Interviewer: The target is a WGR domain-containing protein from Alphaproteobacteria: MDILISYDIADGNPDAHEPLLTAAEKEGLLYVWKGANYVNRLPNTTLWGIFDSAEAANEAFDRALKKVGRDLGYTVKLEKRATTPMGSSLVTSDTRKKPETR

The starting nanobody, numbered sequentially, is: EVQLVESGGGVVQPGGSLRLSCAASGFHFKLYDMSWVRQAPGKGPEWVSSIGFRGGNTLYADSVKGRFTISRDNSKNTLYLQMNSLRPEDTALYYCARDPYYLLPDGEPVSSQGTLVTVSS

Computed backbone of the complex, before any changes:
Amino acid sequence: MDILISYDIADGNPDAHEPLLTAAEKEGLLYVWKGANYVNRLPNTTLWGIFDSAEAANEAFDRALKKVGRDLGYTVKLEKRATTPMGSSLVTSDTRKKPETR
Amino acid sequence: EVQLVESGGGVVQPGGSLRLSCAASGFHFKLYDMSWVRQAPGKGPEWVSSIGFRGGNTLYADSVKGRFTISRDNSKNTLYLQMNSLRPEDTALYYCARDPYYLLPDGEPVSSQGTLVTVSS
């Protein structure tokens, strides 16, 4: 099922926000959403993926968070997270790209 | 270590059929559009067919429409090409490709060797 995660993490030094996007991508949580016609950049601190459940998506997110903490040398504190299956979706983004047709 | 392993090629007579497979590993296959590309001896690569990550949105080159069918099984991380009514001009090395994900950085290099299809009387 399509899953959306919105989150806040605490600020830290070094910054964890951008490394978390990279680590989450390797876990199947992307900072873009591919609709019918466009790949859309999602709002900051928002991720999309395809998982069997919201719990599976949270587990993937938690693995990414732990990886970033190991890489940066401190525990990245999760302040907020909302995880939901996506229904019919409307995404507006000022940063989007239509894949080239063949 | 992203890998795409093609199989199912061989030698067939004109009018024959082959089914190609592409086994994917090292990435989240179910999130990526996929393509088949072929390269005939002495020529550049030619796009053959593409399929959307959900299994729809199939596209074909005009030269193969009605003869070739692309499909995928996301539970097996496998892409397929059913090739029917084969012609001598279909002779080529066939390889699968992971389509780029726009707005994401390029991923790891993809290892692919292809599978040879020879159509000869």

Designer: All structures and binding effects here are predicted from computer models, not measured.

Interviewer: With the starting nanobody as the reference, what does D33W+Y101L do?

Designer: Predicted affinity decreases sharply. Binder D33 forms a salt bridge with target K34, and binder Y101 rests against target L30, V32, K34 and V39. Tryptophan cannot keep that charge pairing, a plausible cost, but the new contacts cannot be modelled reliably.

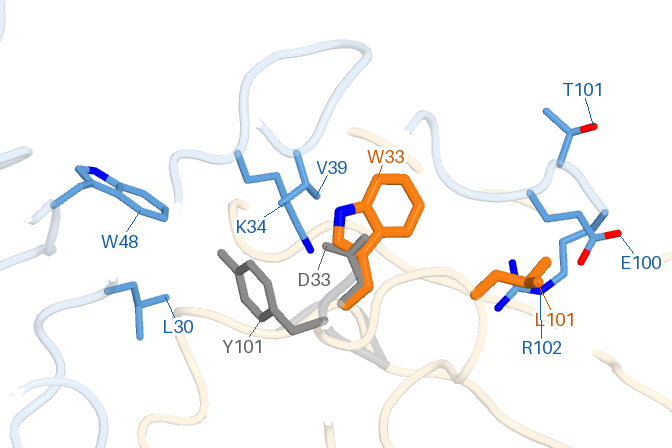
D33W+Y101L laid onto the reference pose near target L30, K34 and V39, with old side chains gray, new ones orange and target residues blue. Dashes in these pictures mark polar contacts in a single prediction; the discussion ignores those that don't recur across predictions.

Interviewer: What about D33T+L104F?

Designer: The calculation strongly disfavors it. The charge facing target K34 goes again, and a bulkier ring replaces the leucine touching target L30, Y31 and V32. The pose is uncertain, and either swap could be responsible.

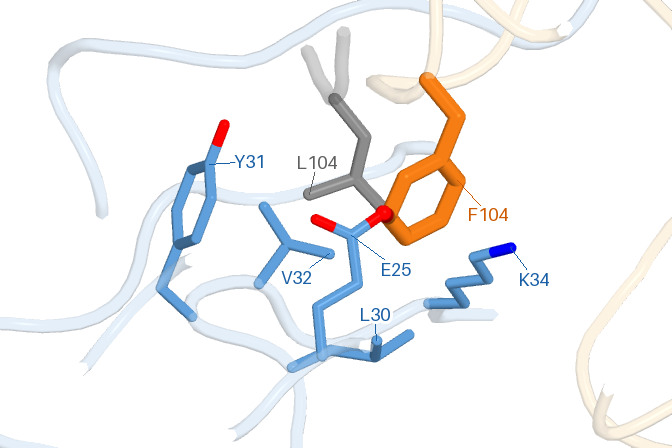
L104F beside target L30, Y31 and V32.

Interviewer: And F53H+Y102H?

Designer: The modelled interaction gets much weaker. Binder F53 lies against target K34, W48 and I50, and binder Y102 against target V39, K97 and P99. Smaller, polar histidines may cover these surfaces poorly, though no dependable pose shows it.

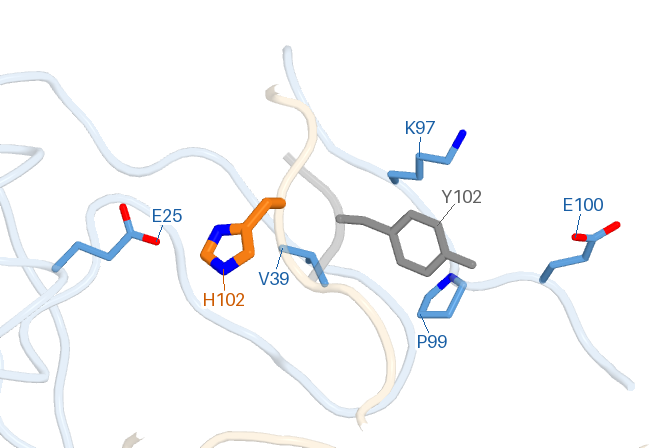
Y102H laid onto the reference pose near target V39, K97 and P99.

Interviewer: How does Y101W+L103Y fare?

Designer: It is computed to be very unfavorable. Binder L103 nestles among target V39, N40 and T95 to K97. Both swaps add bulk, so crowding is possible, but the new arrangement is unresolved.

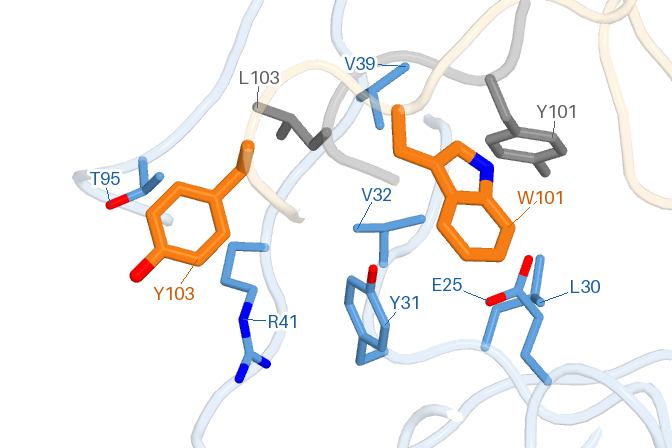
Y101W+L103Y with target V32, V39 and T95.

Interviewer: And H28F+K30I?

Designer: The calculation disfavors it. Binder H28 hydrogen-bonds to the backbone of target K26 and G28, as binder K30 does to target I50. Neither new side chain can do that, and what they touch instead is uncertain.

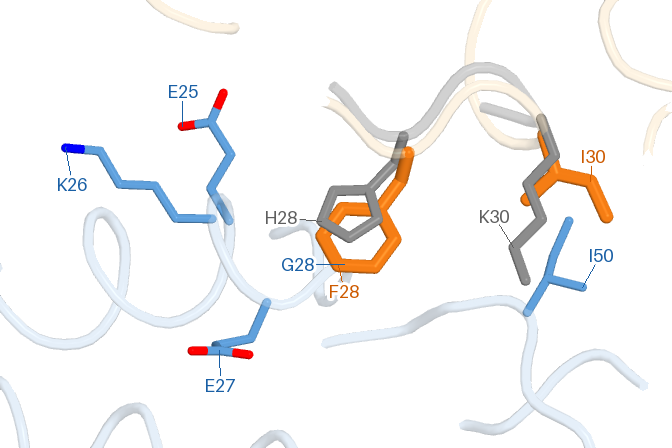
H28F+K30I near target K26, G28 and I50.

Interviewer: What happens with K30I+L103E?

Designer: Predicted affinity decreases greatly, and the binder has no clear placement. Besides the lost bond to target I50, a charge appears where binder L103 was packed, which may be costly to bury.

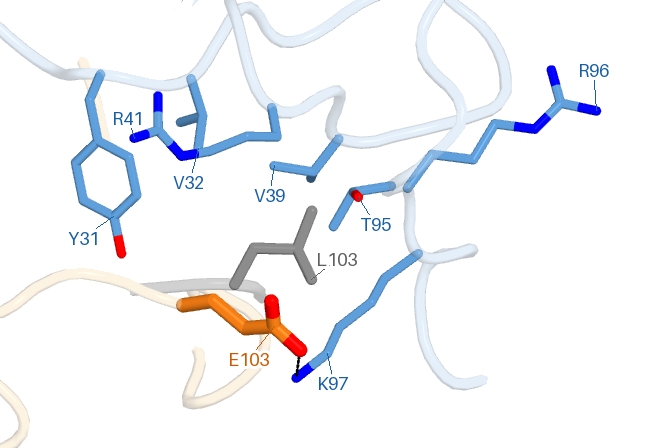
L103E among target V39, T95, R96 and K97.

Interviewer: What does L31W+Y101W give?

Designer: A much weaker modelled interaction. Binder L31 sits in a largely nonpolar patch of target G28, L30, W48 and I50. Tryptophan may be too large at either position, but without a reliable pose that is conjecture.

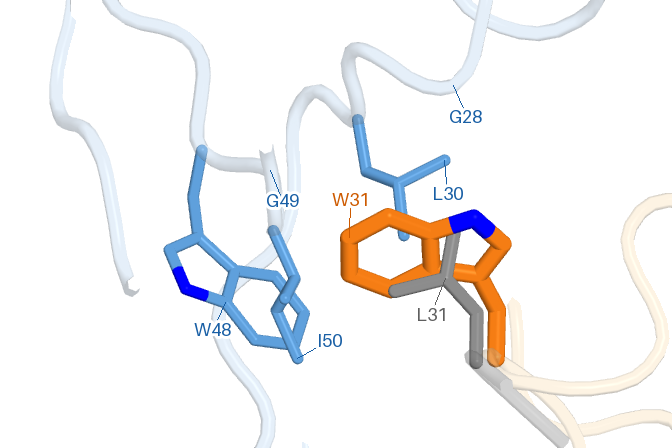
L31W by target G28, L30, W48 and I50.

Interviewer: How about K30M+R54L?

Designer: This design is strongly disfavored by the calculation. Nonpolar side chains can keep neither the hydrogen bond to target I50 nor binder R54's salt bridge with target D2. Where they settle is unclear.

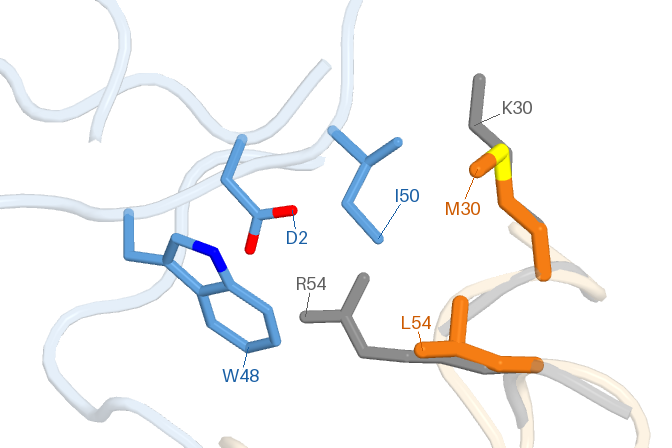
K30M+R54L laid onto the reference pose near target D2, W48 and I50.

Interviewer: And H28F+Y101T?

Designer: Predicted affinity decreases. Binder F28 lies along target K26 to G28 without histidine's hydrogen bonds, and binder T101 reaches only target V39. A new bond from the binder L31 backbone to target K34 apparently does not compensate.

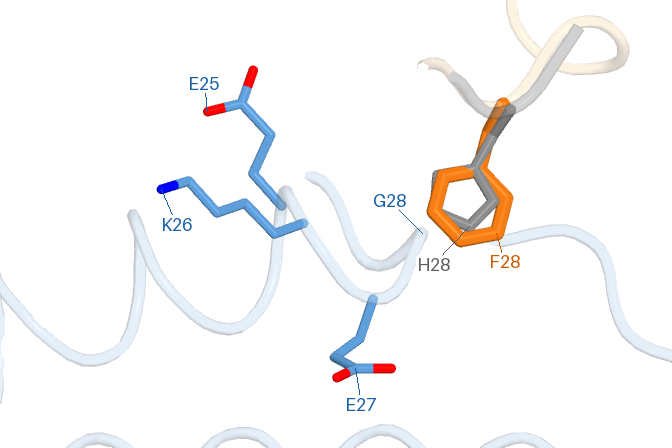
H28F alongside target K26, E27 and G28.

Interviewer: What about H28F+F53W?

Designer: It is computed to be highly unfavorable. Histidine's hydrogen bonds are forfeited again, and a larger ring may fit poorly against target K34, W48 and I50. The structure is too uncertain to tell.

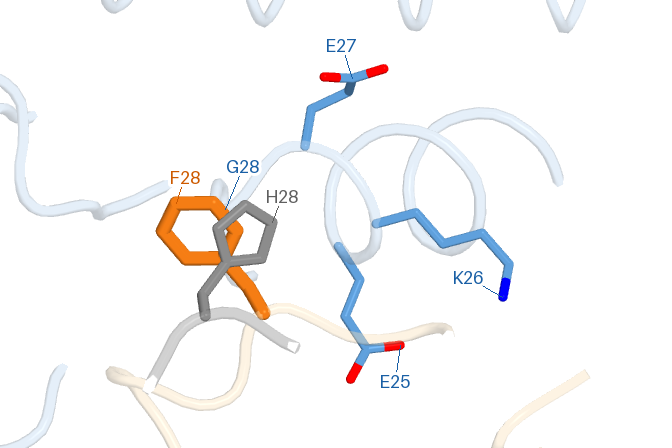
H28F near target E25 to G28.

Interviewer: What does K30I+Y101L do?

Designer: Predicted affinity increases, and this design becomes the reference. Binder I30 still touches target I50, without the hydrogen bond, and binder L101 keeps only target K34. Meanwhile the binder L31 backbone gains a hydrogen bond to target K34. That bond also appeared with threonine at 101, so a smaller residue there may permit it, although it does not guarantee a gain. Both swaps appeared earlier in disfavored pairs, so their partners matter.

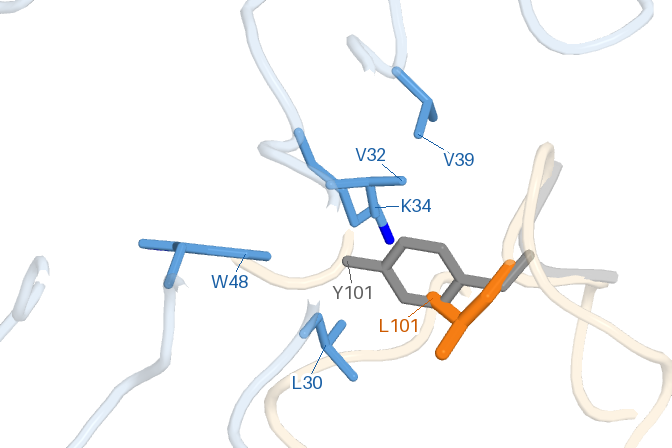
Y101L with target L30, V32, K34 and V39.

Interviewer: How does Y102H+L103F compare?

Designer: The modelled interaction gets weaker. Binder H102 trades packing against target V39, K97 and P99 for a hydrogen bond to target E25, while the binder F103 backbone bonds to target Y31. Binder F53 loses target I50, and binder L104 shifts from target L30 and V32 to E18 and L21. The displaced packing may outweigh the new bonds.

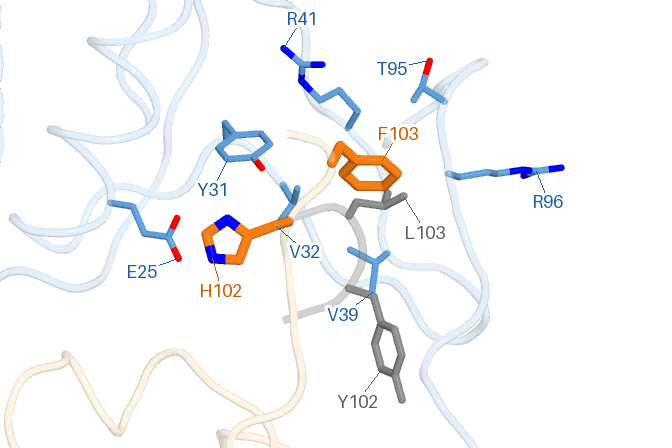
Y102H+L103F near target E25, Y31 and V39.

Interviewer: And Y102F+L104S?

Designer: The calculation disfavors it heavily. Binder F102 still meets target K97, but binder S104 offers only a backbone hydrogen bond to target Y31, where leucine covered target L30 to V32. Binder L101 and L103 also lose some contacts. Again, added hydrogen bonds seem a poor substitute for nonpolar packing.

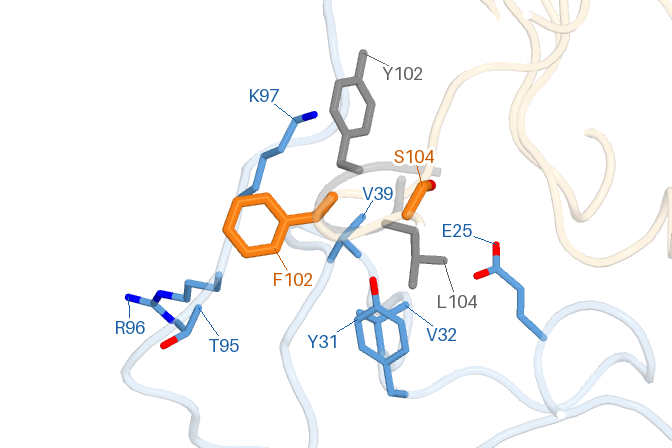
Y102F+L104S with target Y31, V32, V39 and K97.

Interviewer: What happens with L31Y+Y32F?

Designer: The modelled interaction gets much stronger, so both swaps join K30I+Y101L in the reference. Binder Y31 retains leucine's contacts, adds target G49, and hydrogen-bonds to the backbone of target G28 and I50. Binder position 32 only grazes target K34 before and after. A ring that fills the patch while its hydroxyl anchors to backbone is the likelier explanation, though neither swap is tested alone.

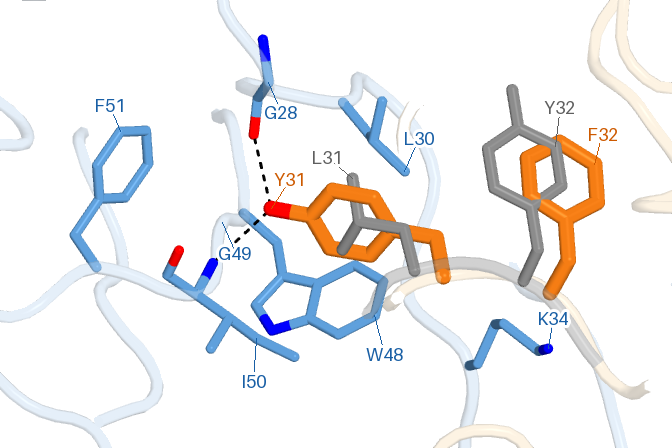
L31Y+Y32F by target G28, K34, W48, G49 and I50.

Interviewer: How about H28K+P105Y?

Designer: Predicted affinity decreases steeply. Binder K28 touches target E27 and G28 but lacks histidine's hydrogen bonds. Binder Y105 bonds to target E25, whereas proline merely brushed target Y31, and binder Y102 loses target P99. Giving up histidine's bonds or proline's rigidity could be the cost.

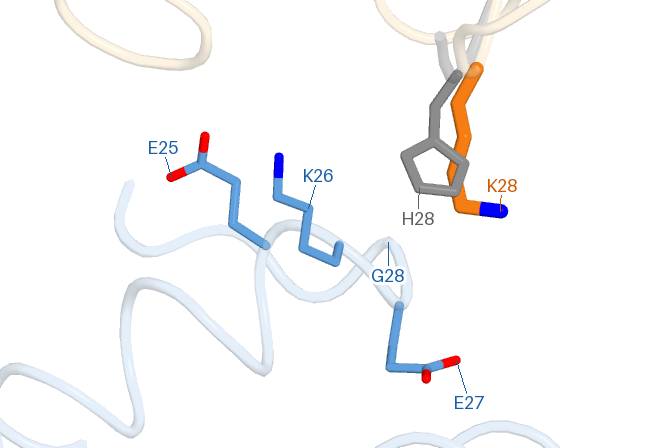
H28K beside target K26, E27 and G28.

Interviewer: And D33W+L101V?

Designer: It is computed to be very unfavorable, with no trustworthy pose. Both original residues contact target K34. Every design replacing binder D33 fares badly, suggesting that its salt bridge matters, though a second swap is always present.

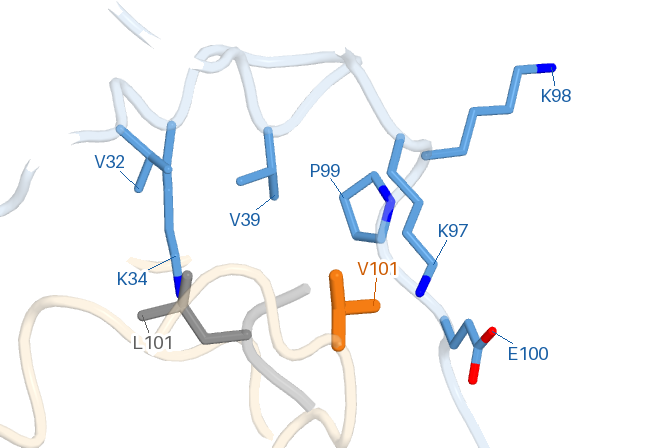
L101V near target V32, K34 and V39.

Interviewer: What does Y31V+D106R do?

Designer: The modelled interaction gets far weaker. Arginine would remove the like-charge pairing of binder D106 with target E25, but valine lacks tyrosine's reach and hydroxyl for bonding to target G28 and I50. That loss may dominate, though the new geometry is uncertain.

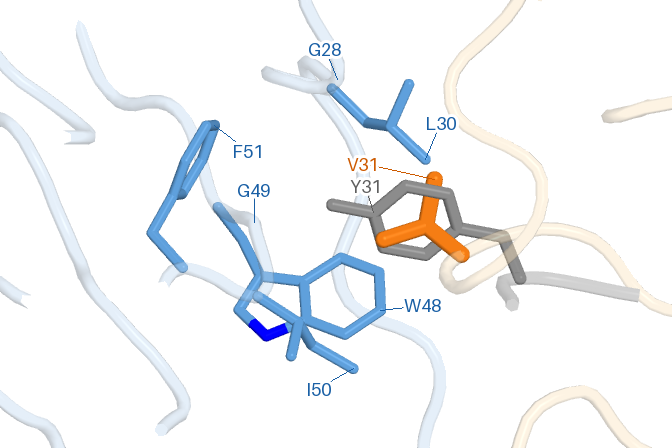
Y31V with target G28, L30, W48 and I50.

Interviewer: What about R54T+D99S?

Designer: The calculation strongly disfavors it. Binder R54 pairs with target D2, and binder D99 with target R102. Neither short, neutral replacement holds a consistent contact, so the missing salt bridges are the probable cause.

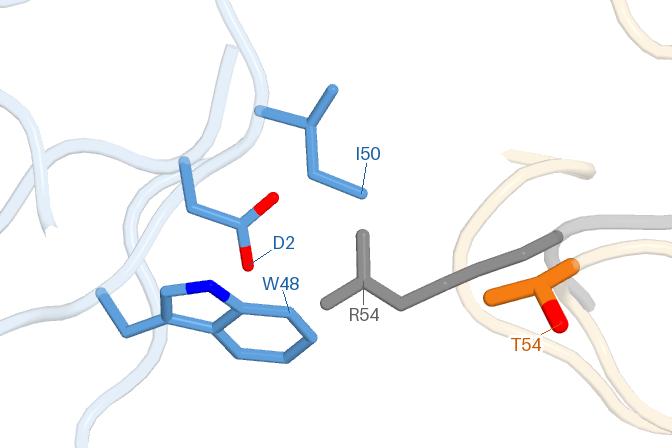
R54T near target D2, W48 and I50.

Interviewer: And Y102P+L104H?

Designer: Predicted affinity decreases. Binder P102 keeps target K97 and P99 and adds V39. Binder H104 hydrogen-bonds to target E25 but lets go of target Y31 and V32. Lost leucine packing may be responsible, or proline may constrain the loop.

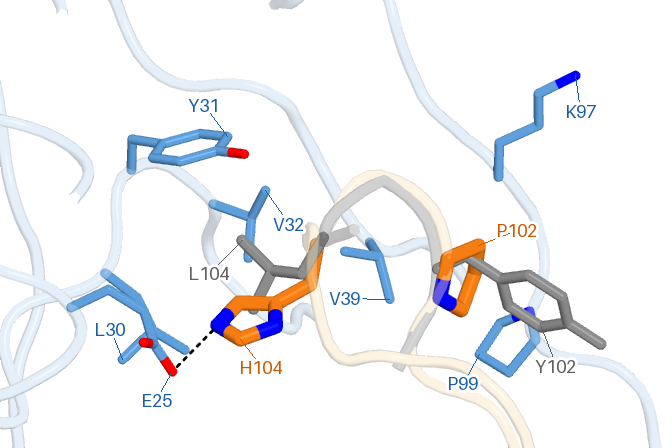
Y102P+L104H among target E25, Y31, V32, K97 and P99.

Interviewer: Which design comes out best overall?

Designer: K30I+L31Y+Y32F+Y101L, with a confidently modelled interface and far higher predicted affinity than the start: EVQLVESGGGVVQPGGSLRLSCAASGFHFIYFDMSWVRQAPGKGPEWVSSIGFRGGNTLYADSVKGRFTISRDNSKNTLYLQMNSLRPEDTALYYCARDPLYLLPDGEPVSSQGTLVTVSS

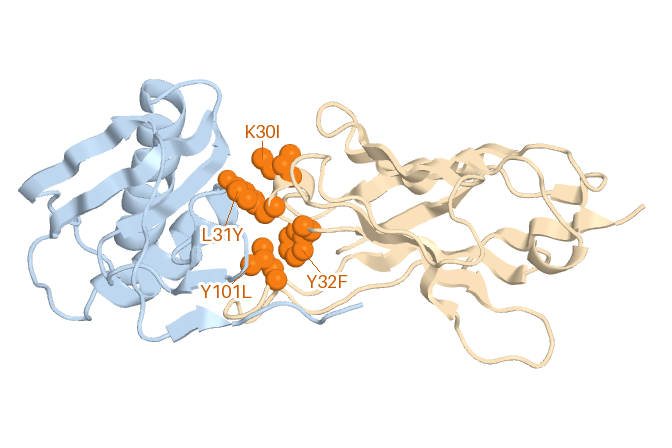
The final complex, with the target pale blue, the binder pale orange and the side chains of K30I+L31Y+Y32F+Y101L as orange spheres.

Interviewer: What does this target want from a binder?

Designer: The predictions favor tyrosine at binder position 31, covering the patch around target L30, W48 and I50 while bonding to its backbone, with binder H28 bonding nearby. They favor isoleucine at 30 together with leucine at 101. They also favor keeping binder D33, R54 and D99 opposite target K34, D2 and R102 respectively, along with binder F53, Y102 and the leucines at 103 and 104 for packing.

Since the swaps come in pairs, these individual roles are inferences. On that basis, the calculation argues against removing salt bridges, introducing tryptophan at binder positions 31, 33, 53 or 101, and exchanging nonpolar packing for polar contacts at 102 to 104.